# Reshaping a minibinder against a SiaC family protein

A serine, the middle of three in a row, stands at the start of a helix in the target, a SiaC family regulatory phosphoprotein domain-containing protein from a Crocinitomicaceae bacterium. Beside it lies a hydrophobic patch edged with charged side chains. Target and binder were modeled together, so every structure and binding outcome here is a prediction.

Target sequence: MENLSIENTKSTPKVIGNTESCSLIMSGNLFPENSIIFFKPIYNWITELSKNRDQFELEFELNYISSSSVIQILKAMQLVEELYPTEKIKFKWKYEVDDEDIQKLGEEFEKLTKSSMDLIEVDC

Starting minibinder: QEEEEEEEEEEFEFDEKQFEVEENQLVEAFGELGIDEDDVRELIREMAGKDSIEERVHAVKKFVREQNFDEDLGELVIRIFILLFKKVRRRRQ

This is the structural model for those sequences.
Amino acid sequence: MENLSIENTKSTPKVIGNTESCSLIMSGNLFPENSIIFFKPIYNWITELSKNRDQFELEFELNYISSSSVIQILKAMQLVEELYPTEKIKFKWKYEVDDEDIQKLGEEFEKLTKSSMDLIEVDC
Amino acid sequence: QEEEEEEEEEEFEFDEKQFEVEENQLVEAFGELGIDEDDVRELIREMAGKDSIEERVHAVKKFVREQNFDEDLGELVIRIFILLFKKVRRRRQ
């Protein structure tokens, strides 16, 4: 099973999935022309990894999130919780202190997930 | 000229097109959650017809109740729809 590597653009984030650390990190701007299509390879990668691994870390460091992409993030978190044991899941949500919208989204995702989530304030 | 100001100016001309793209993506995404596409489009049309954020929040809260979302998911749904209108700057000028 291969690592996942998606290069960032102005409108789409960098995505690094690492099979050895069982982690996926998404960073940058998230407003793709088709959020469902953008997330499809991410969902597939998470699913394939779960066939041989029982731990997962999912990290977001996003400057902007389109409304349609919020749903896809929730689905990604739900997929991880469906496929991996709750106690072996870690979510990390990074936000800048001045970005109330990103911070509030992280707080709302924390309420909707059962796994450990770190809400991490980053300086810019 | 500031990069952010030029992007904002192009987004105003582009915002109507980008709003339509986001609307279609949002409708499809909610469809994958089992929400009727016509119900989502009707909500968006209703919100577009409101003059204030408070009226838009009221409209989406009604939708959340009608669709029987859990309280926490309902809060996220409200934010999703409000984000749709915050992202697109209206061409009122």

The 93-residue binder met this site mainly through its second and fifth helices. Each mutant was built from the current lead, initially the starting design, and compared with it. Substitutions were discarded unless their mutant became the lead.

## Q18R + E28H + L84V

After Q18R + E28H + L84V, predicted affinity was much lower. Binder position 18 traded a faint contact with target Phe31 for one with Tyr64, His28 still rested on target Ile36, and Val84 still grazed target Ser67. These small shifts did not explain the drop.

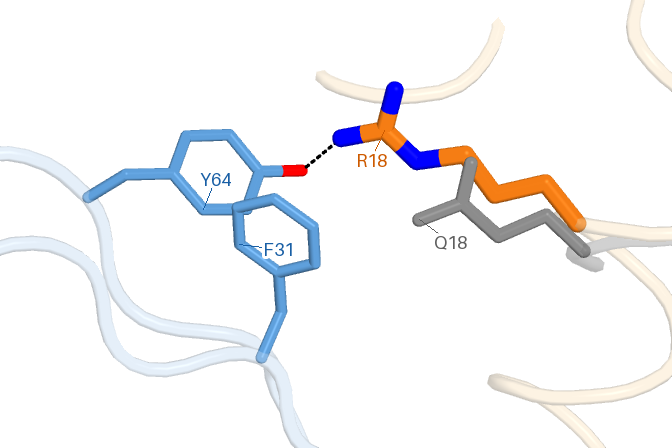
Q18R with target Phe31 and Tyr64, showing the old side chain in gray, the new in orange and target residues in blue. These views use one predicted model apiece and draw its polar contacts as dashes; a bond that most other predictions lack is treated as absent in the text.

## F12M + V21K + Q25N

One would expect F12M + V21K + Q25N to bind more tightly than the current lead. Binder Val21 had only brushed target Glu33, whereas Lys21 formed a salt bridge with it. The shorter Asn25 gave up contacts with target Asn34, Ser35 and Ser68 to hydrogen-bond to the Glu33 backbone. Loop position 12 stayed off the interface. Engaging both parts of Glu33 plausibly helped, and all three substitutions were carried forward.

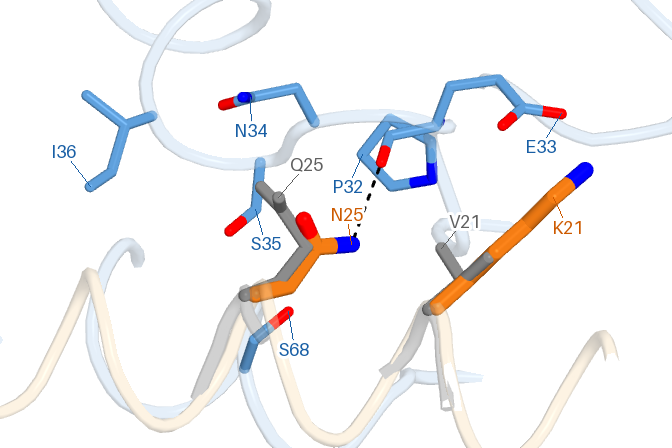
Q25N and V21K with target Glu33, Asn34, Ser35 and Ser68.

## F30G + L76I + R92K

Introduced into the binder, F30G + L76I + R92K was a predicted setback. Gly30, lacking a side chain, nearly lost touch with target Ile71. Ile76 kept target Phe109 and Leu112 but exchanged Val70 and Leu74 for Glu108, while position 92 remained free. Poorer coverage of the hydrophobic patch was a likely cause.

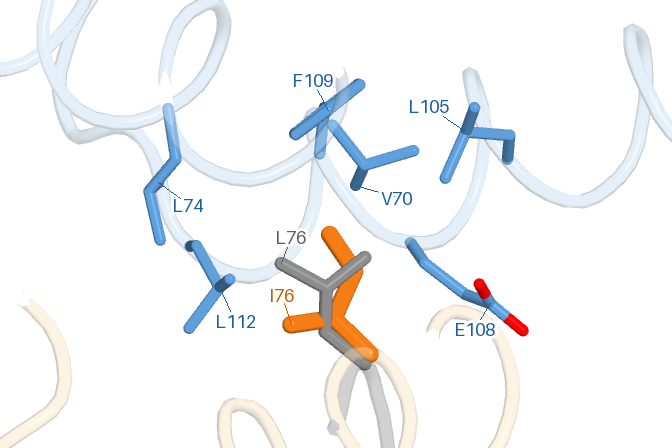
L76I with target Val70, Leu74, Glu108, Phe109 and Leu112.

## E22D + E32Q + L73E

What E22D + E32Q + L73E did to modeled binding was leave it about as it was. Binder Glu22 had hydrogen-bonded to the backbones and hydroxyls of target Ser67 and Ser68, and the shorter Asp22 lost those bonds. Gln32 replaced a salt bridge to target Lys75 with a hydrogen bond and added packing on Ile36. Position 73 stayed marginal. A loss and a gain may have canceled.

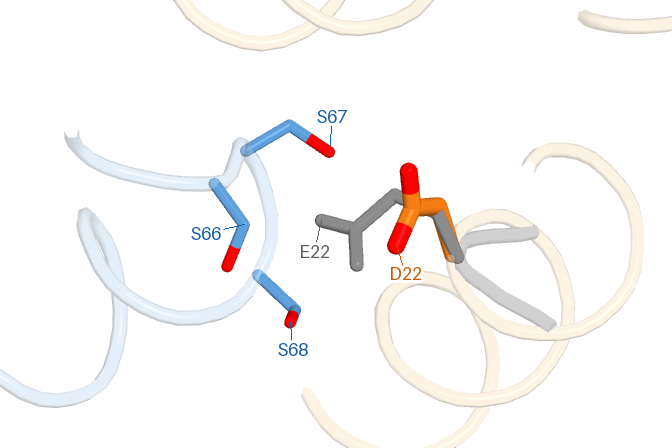
E22D with target Ser66, Ser67 and Ser68.

## A29H + L83M

A29H + L83M was expected to weaken binding. Binder His29 kept the contact with target Ile71 and hydrogen-bonded to Lys75, while Met83 moved from target Leu105 to Val70. However, binder Phe30 left Ile71 and Asn25 lost its bond to target Glu33, suggesting that the larger residue at 29 displaced the helix.

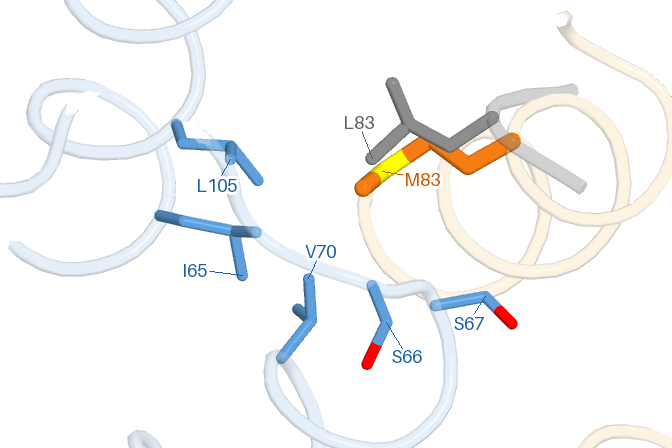
L83M with target Ser67, Val70 and Leu105.

## E22V + F30V + D72N

After E22V + F30V + D72N, computed affinity fell sharply. The binder's Val30 still touched target Ile71, and Asn72 stayed against target Lys111 and Leu112, adding a bond to the Lys111 backbone. Val22, with no polar side chain, lost the serine hydrogen bonds. That may have contributed, although the Asp22 mutant had tolerated the same loss.

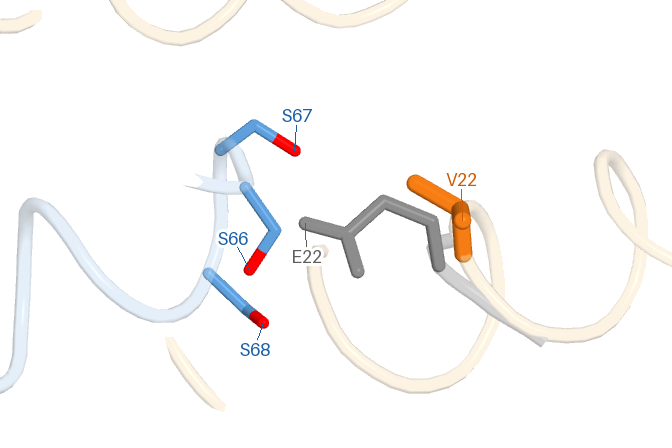
E22V with target Ser66, Ser67 and Ser68.

## L26F + E32R + Q93W

One would expect L26F + E32R + Q93W to bind far more weakly. Binder Phe26 kept leucine's contacts with target Ser67 and Ser68, and the terminal Trp93 found target Lys10. Arg32 lay on target Ile36 but lost the salt bridge to Lys75, while binder Leu76 lost target Val70. Charge repulsion near Lys75 or crowding by the phenyl ring could have been responsible.

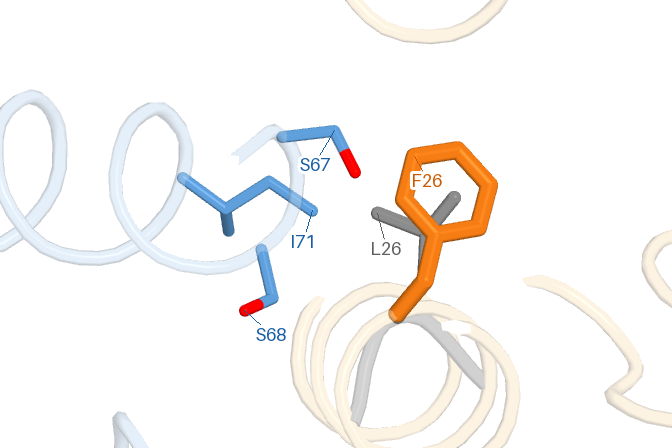
L26F with target Ser67, Ser68 and Ile71.

## E32Q + L83I

In the model, E32Q + L83I was an improvement for binding. In place of glutamate's salt bridge, binder Gln32 hydrogen-bonded to target Gln72 and Lys75 and packed against Ile36 and Lys75. An amide suits such mixed neighbors because it both donates and accepts hydrogen bonds. Ile83 retained target Ser67 and Leu105 and added Ser66. Neither substitution was tested alone, and both entered the current lead.

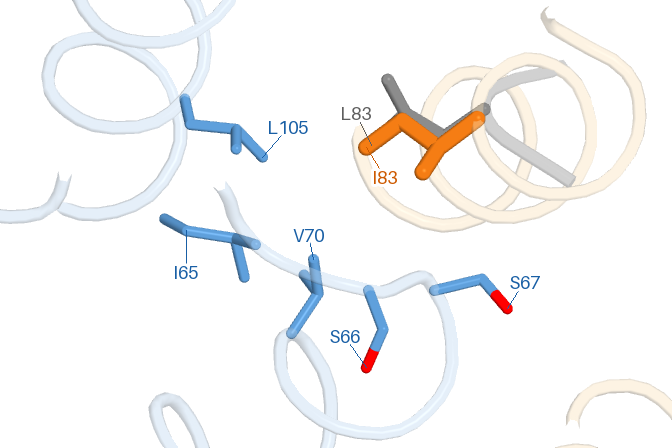
L83I with target Ser66, Ser67 and Leu105.

## E4R + R79M

E4R + R79M left predicted binding essentially unchanged. Binder position 4 stayed off the interface. Met79 lost arginine's salt bridge to target Glu108 but still lay across Lys104, Leu105 and Glu108, suggesting that a long, flexible side chain mattered more here than charge.

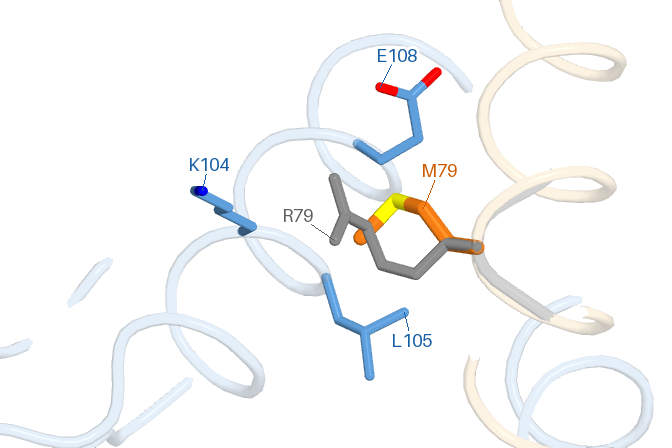
R79M with target Lys104, Leu105 and Glu108.

## E22V + D72S

E22V + D72S was expected to reduce affinity. Binder Ser72 preserved the packing on target Lys111 and Leu112, but Val22 again lost the target serines, and Gln32 lost its hydrogen bond to target Lys75. Position 22 was again a suspect, though both valine mutants had also removed the charge at 72.

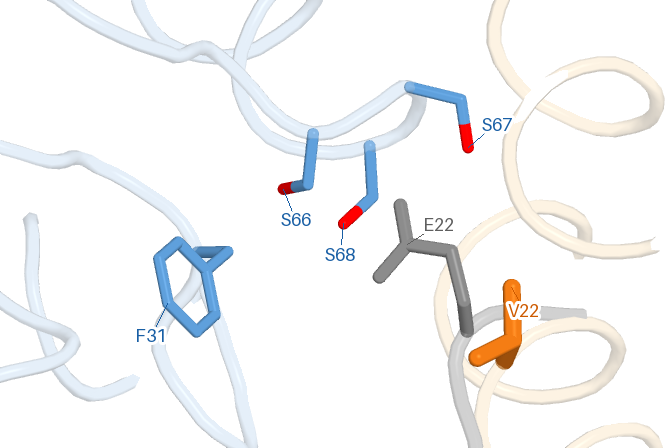
E22V with target Phe31, Ser66, Ser67 and Ser68.

## F30D + D72W + R79F

After F30D + D72W + R79F, predicted affinity was far lower, and the complex could not be modeled reliably. A carboxylate had replaced the binder's ring against target Ile71, and bulky aromatics had replaced the residues facing target Leu112 and Leu105. Burying a charge or crowding the interface could each have been costly.

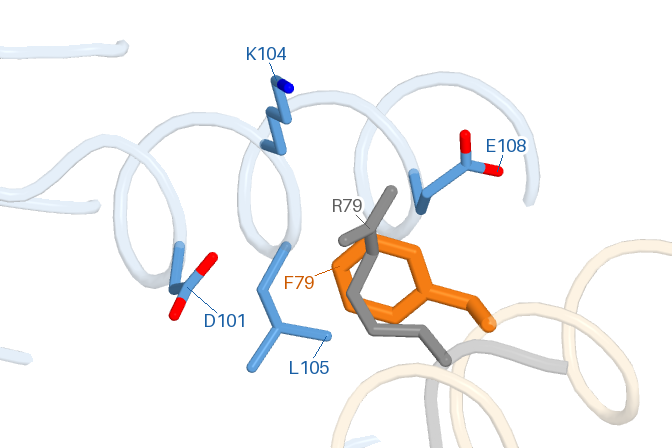
R79F with target Asp101, Lys104, Leu105 and Glu108.

## E22V + I80E

One would expect E22V + I80E to bind much more weakly, and the binder's placement became uncertain. Binder Ile80 had nestled against target Ser67, Val70 and Ile71, a largely nonpolar setting for a glutamate. Earlier Val22 mutants had still docked, so the charge at 80 probably added to the damage.

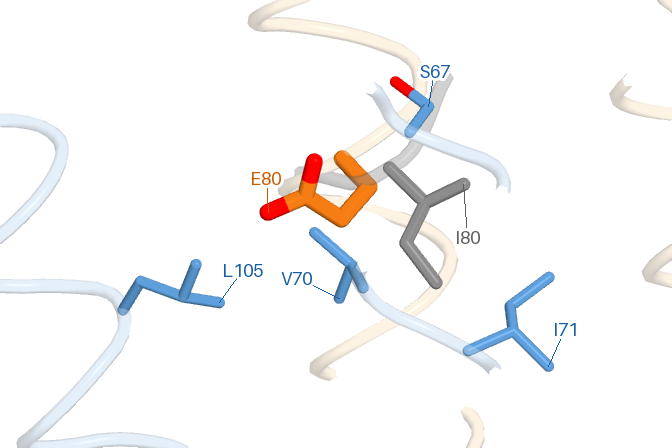
I80E with target Ser67, Val70, Ile71 and Leu105.

## A29F + I83K

Introduced together, A29F + I83K were a setback for computed binding. Binder Phe29 spanned target Ile71 and Lys75. Lys83 left target Ser66, Ser67 and Leu105, bonding instead to the Ile65 backbone and Asp101. Meanwhile, binder Glu22 lost its bond to the target Ser67 hydroxyl, and Asn25 its bond to target Glu33. The new contacts apparently did not repay these losses.

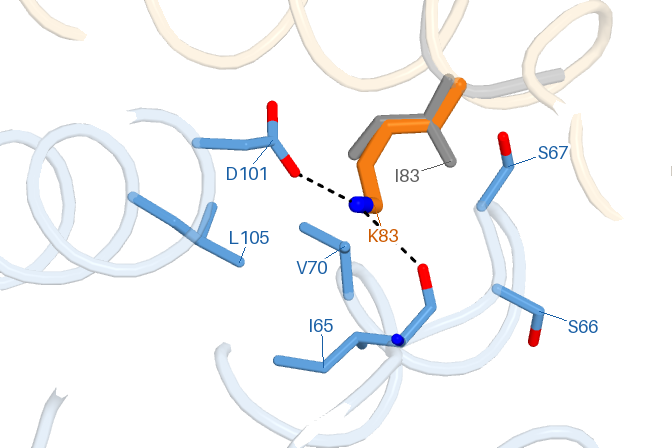
I83K with target Ile65, Ser66, Ser67, Asp101 and Leu105.

## A29I + R79Y

What A29I + R79Y did to predicted binding was weaken it greatly. Binder Ile29 spread onto target Ile36 and Ser68, while its neighbor Gln32 lost target Ile36 and Gln72. Tyr79 left target Glu108 and hydrogen-bonded to Asp101. Bulk at 29 again coincided with disrupted neighbors, although the rigid ring at 79 may have shared the blame.

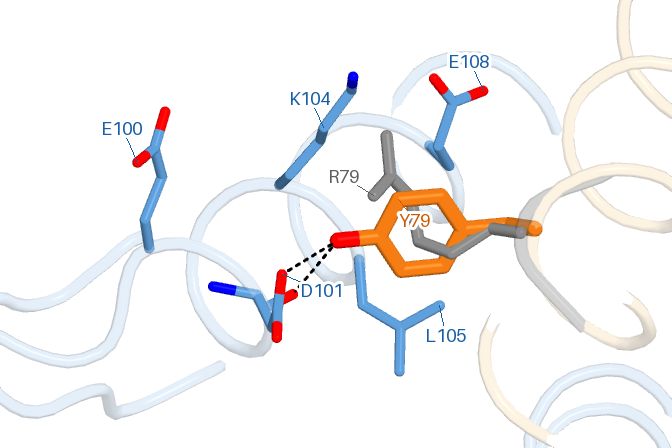
R79Y with target Asp101, Lys104, Leu105 and Glu108.

## L26V + R92Y

L26V + R92Y was expected to weaken binding. Binder Val26 still met target Ser67 and Ser68, and the previously free position 92 merely skimmed target Lys10. The contacts offered no clear cause, though valine is shorter than leucine and less favorable in a helix.

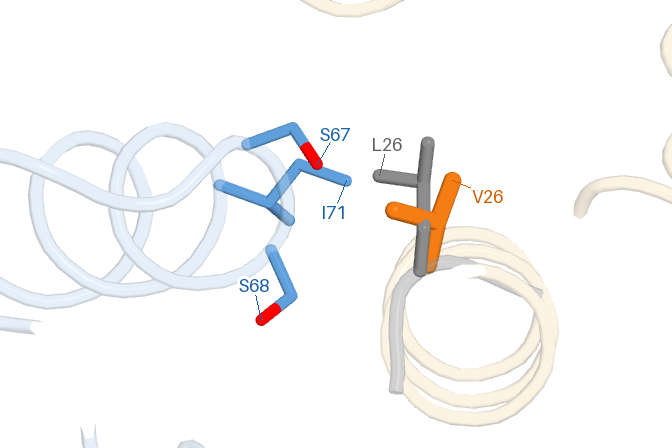
L26V with target Ser67, Ser68 and Ile71.

## Q18D + R92N

After Q18D + R92N, modeled affinity was about the same. Neither binder position made a lasting contact with the target before or afterward, which probably explained the tolerance.

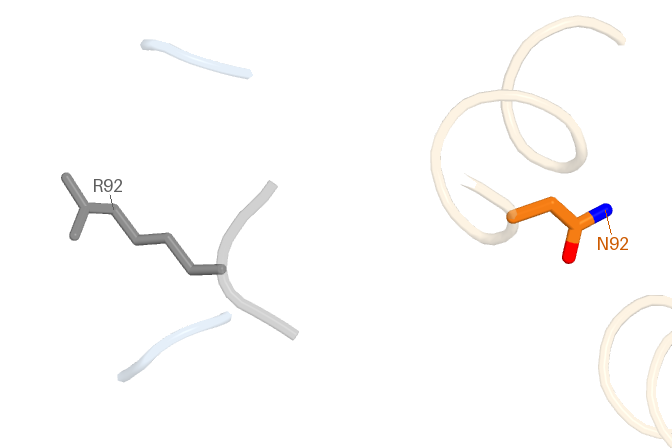
R92N, with the old binder laid onto the new pose and no target residue close enough to be drawn.

## E5A + A29S + E75D

One would expect E5A + A29S + E75D to bind about as tightly as the current lead. Binder Ser29 stayed on target Ile71 and added a hydrogen bond to Gln72. The shorter Asp75 preserved the salt bridge to target Lys111, and position 5 remained off the interface. Serine was apparently small enough to fit.

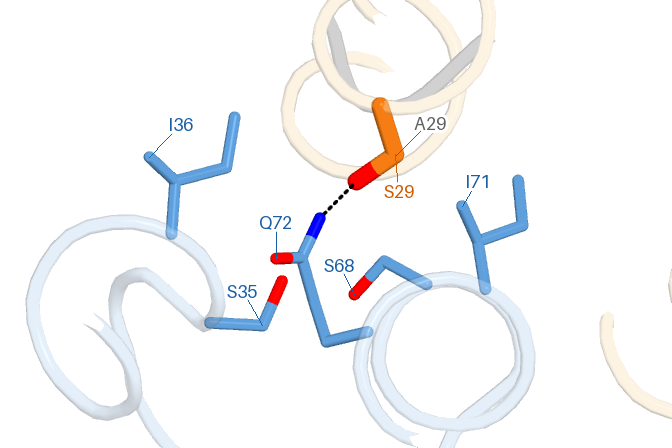
A29S with target Ile36, Ser68, Ile71 and Gln72.

## A29S + D70S + G74A

A29S + D70S + G74A was a neutral change for predicted binding. Binder positions 70 and 74 made no stable contact in either form. Ser29 again touched target Ile71 and bonded to Gln72 without evident benefit, perhaps because the bond only replaced one with water.

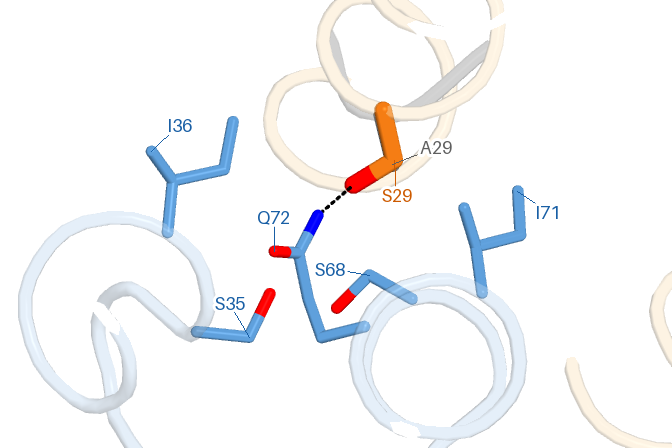
A29S with target Ser35, Ile36, Ile71 and Gln72.

## The final design

The best design carried F12M + V21K + Q25N + E32Q + L83I. It was predicted to bind better than the starting design, with a confidently modeled interface.

Final sequence: QEEEEEEEEEEMEFDEKQFEKEENNLVEAFGQLGIDEDDVRELIREMAGKDSIEERVHAVKKFVREQNFDEDLGELVIRIFIILFKKVRRRRQ

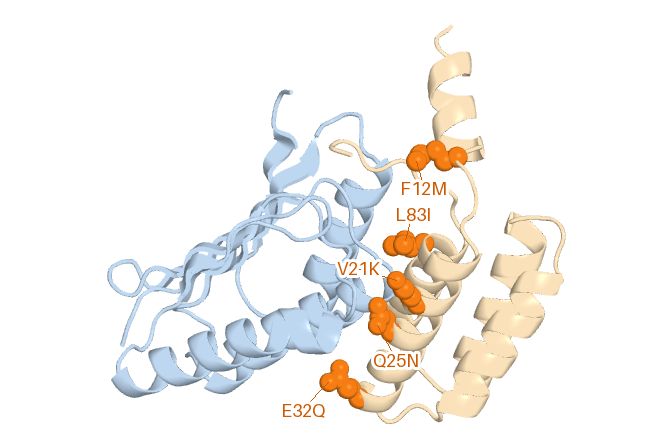
The final complex, with the target in pale blue, the binder in pale orange and side chains that differ from the start as orange spheres.

## What this target wants

Because substitutions came in groups, these preferences are inferences. The predictions favored nonpolar binder residues over the target's Val70, Ile71, Leu105, Phe109 and Leu112: Phe30, Leu76, Ile80 and Ile83, with Leu26 beside the serines. Position 29 suited a small residue, alanine or serine, and position 79 a long, flexible one, arginine or methionine.

Around that core, the predictions favored Lys21 and Asn25 against target Glu33, Gln32 against target Gln72 and Lys75, and Glu22 at target Ser67 and Ser68, although one mutant tolerated aspartate there. Either acid served at binder position 75, opposite target Lys111.

The models argued against bulk at binder position 29, aromatics at 79, valine at 22, arginine at 32, resizing Leu26, shrinking Phe30, and charges at 30, 80 or 83. New contacts were of little predicted value when established ones were lost alongside them.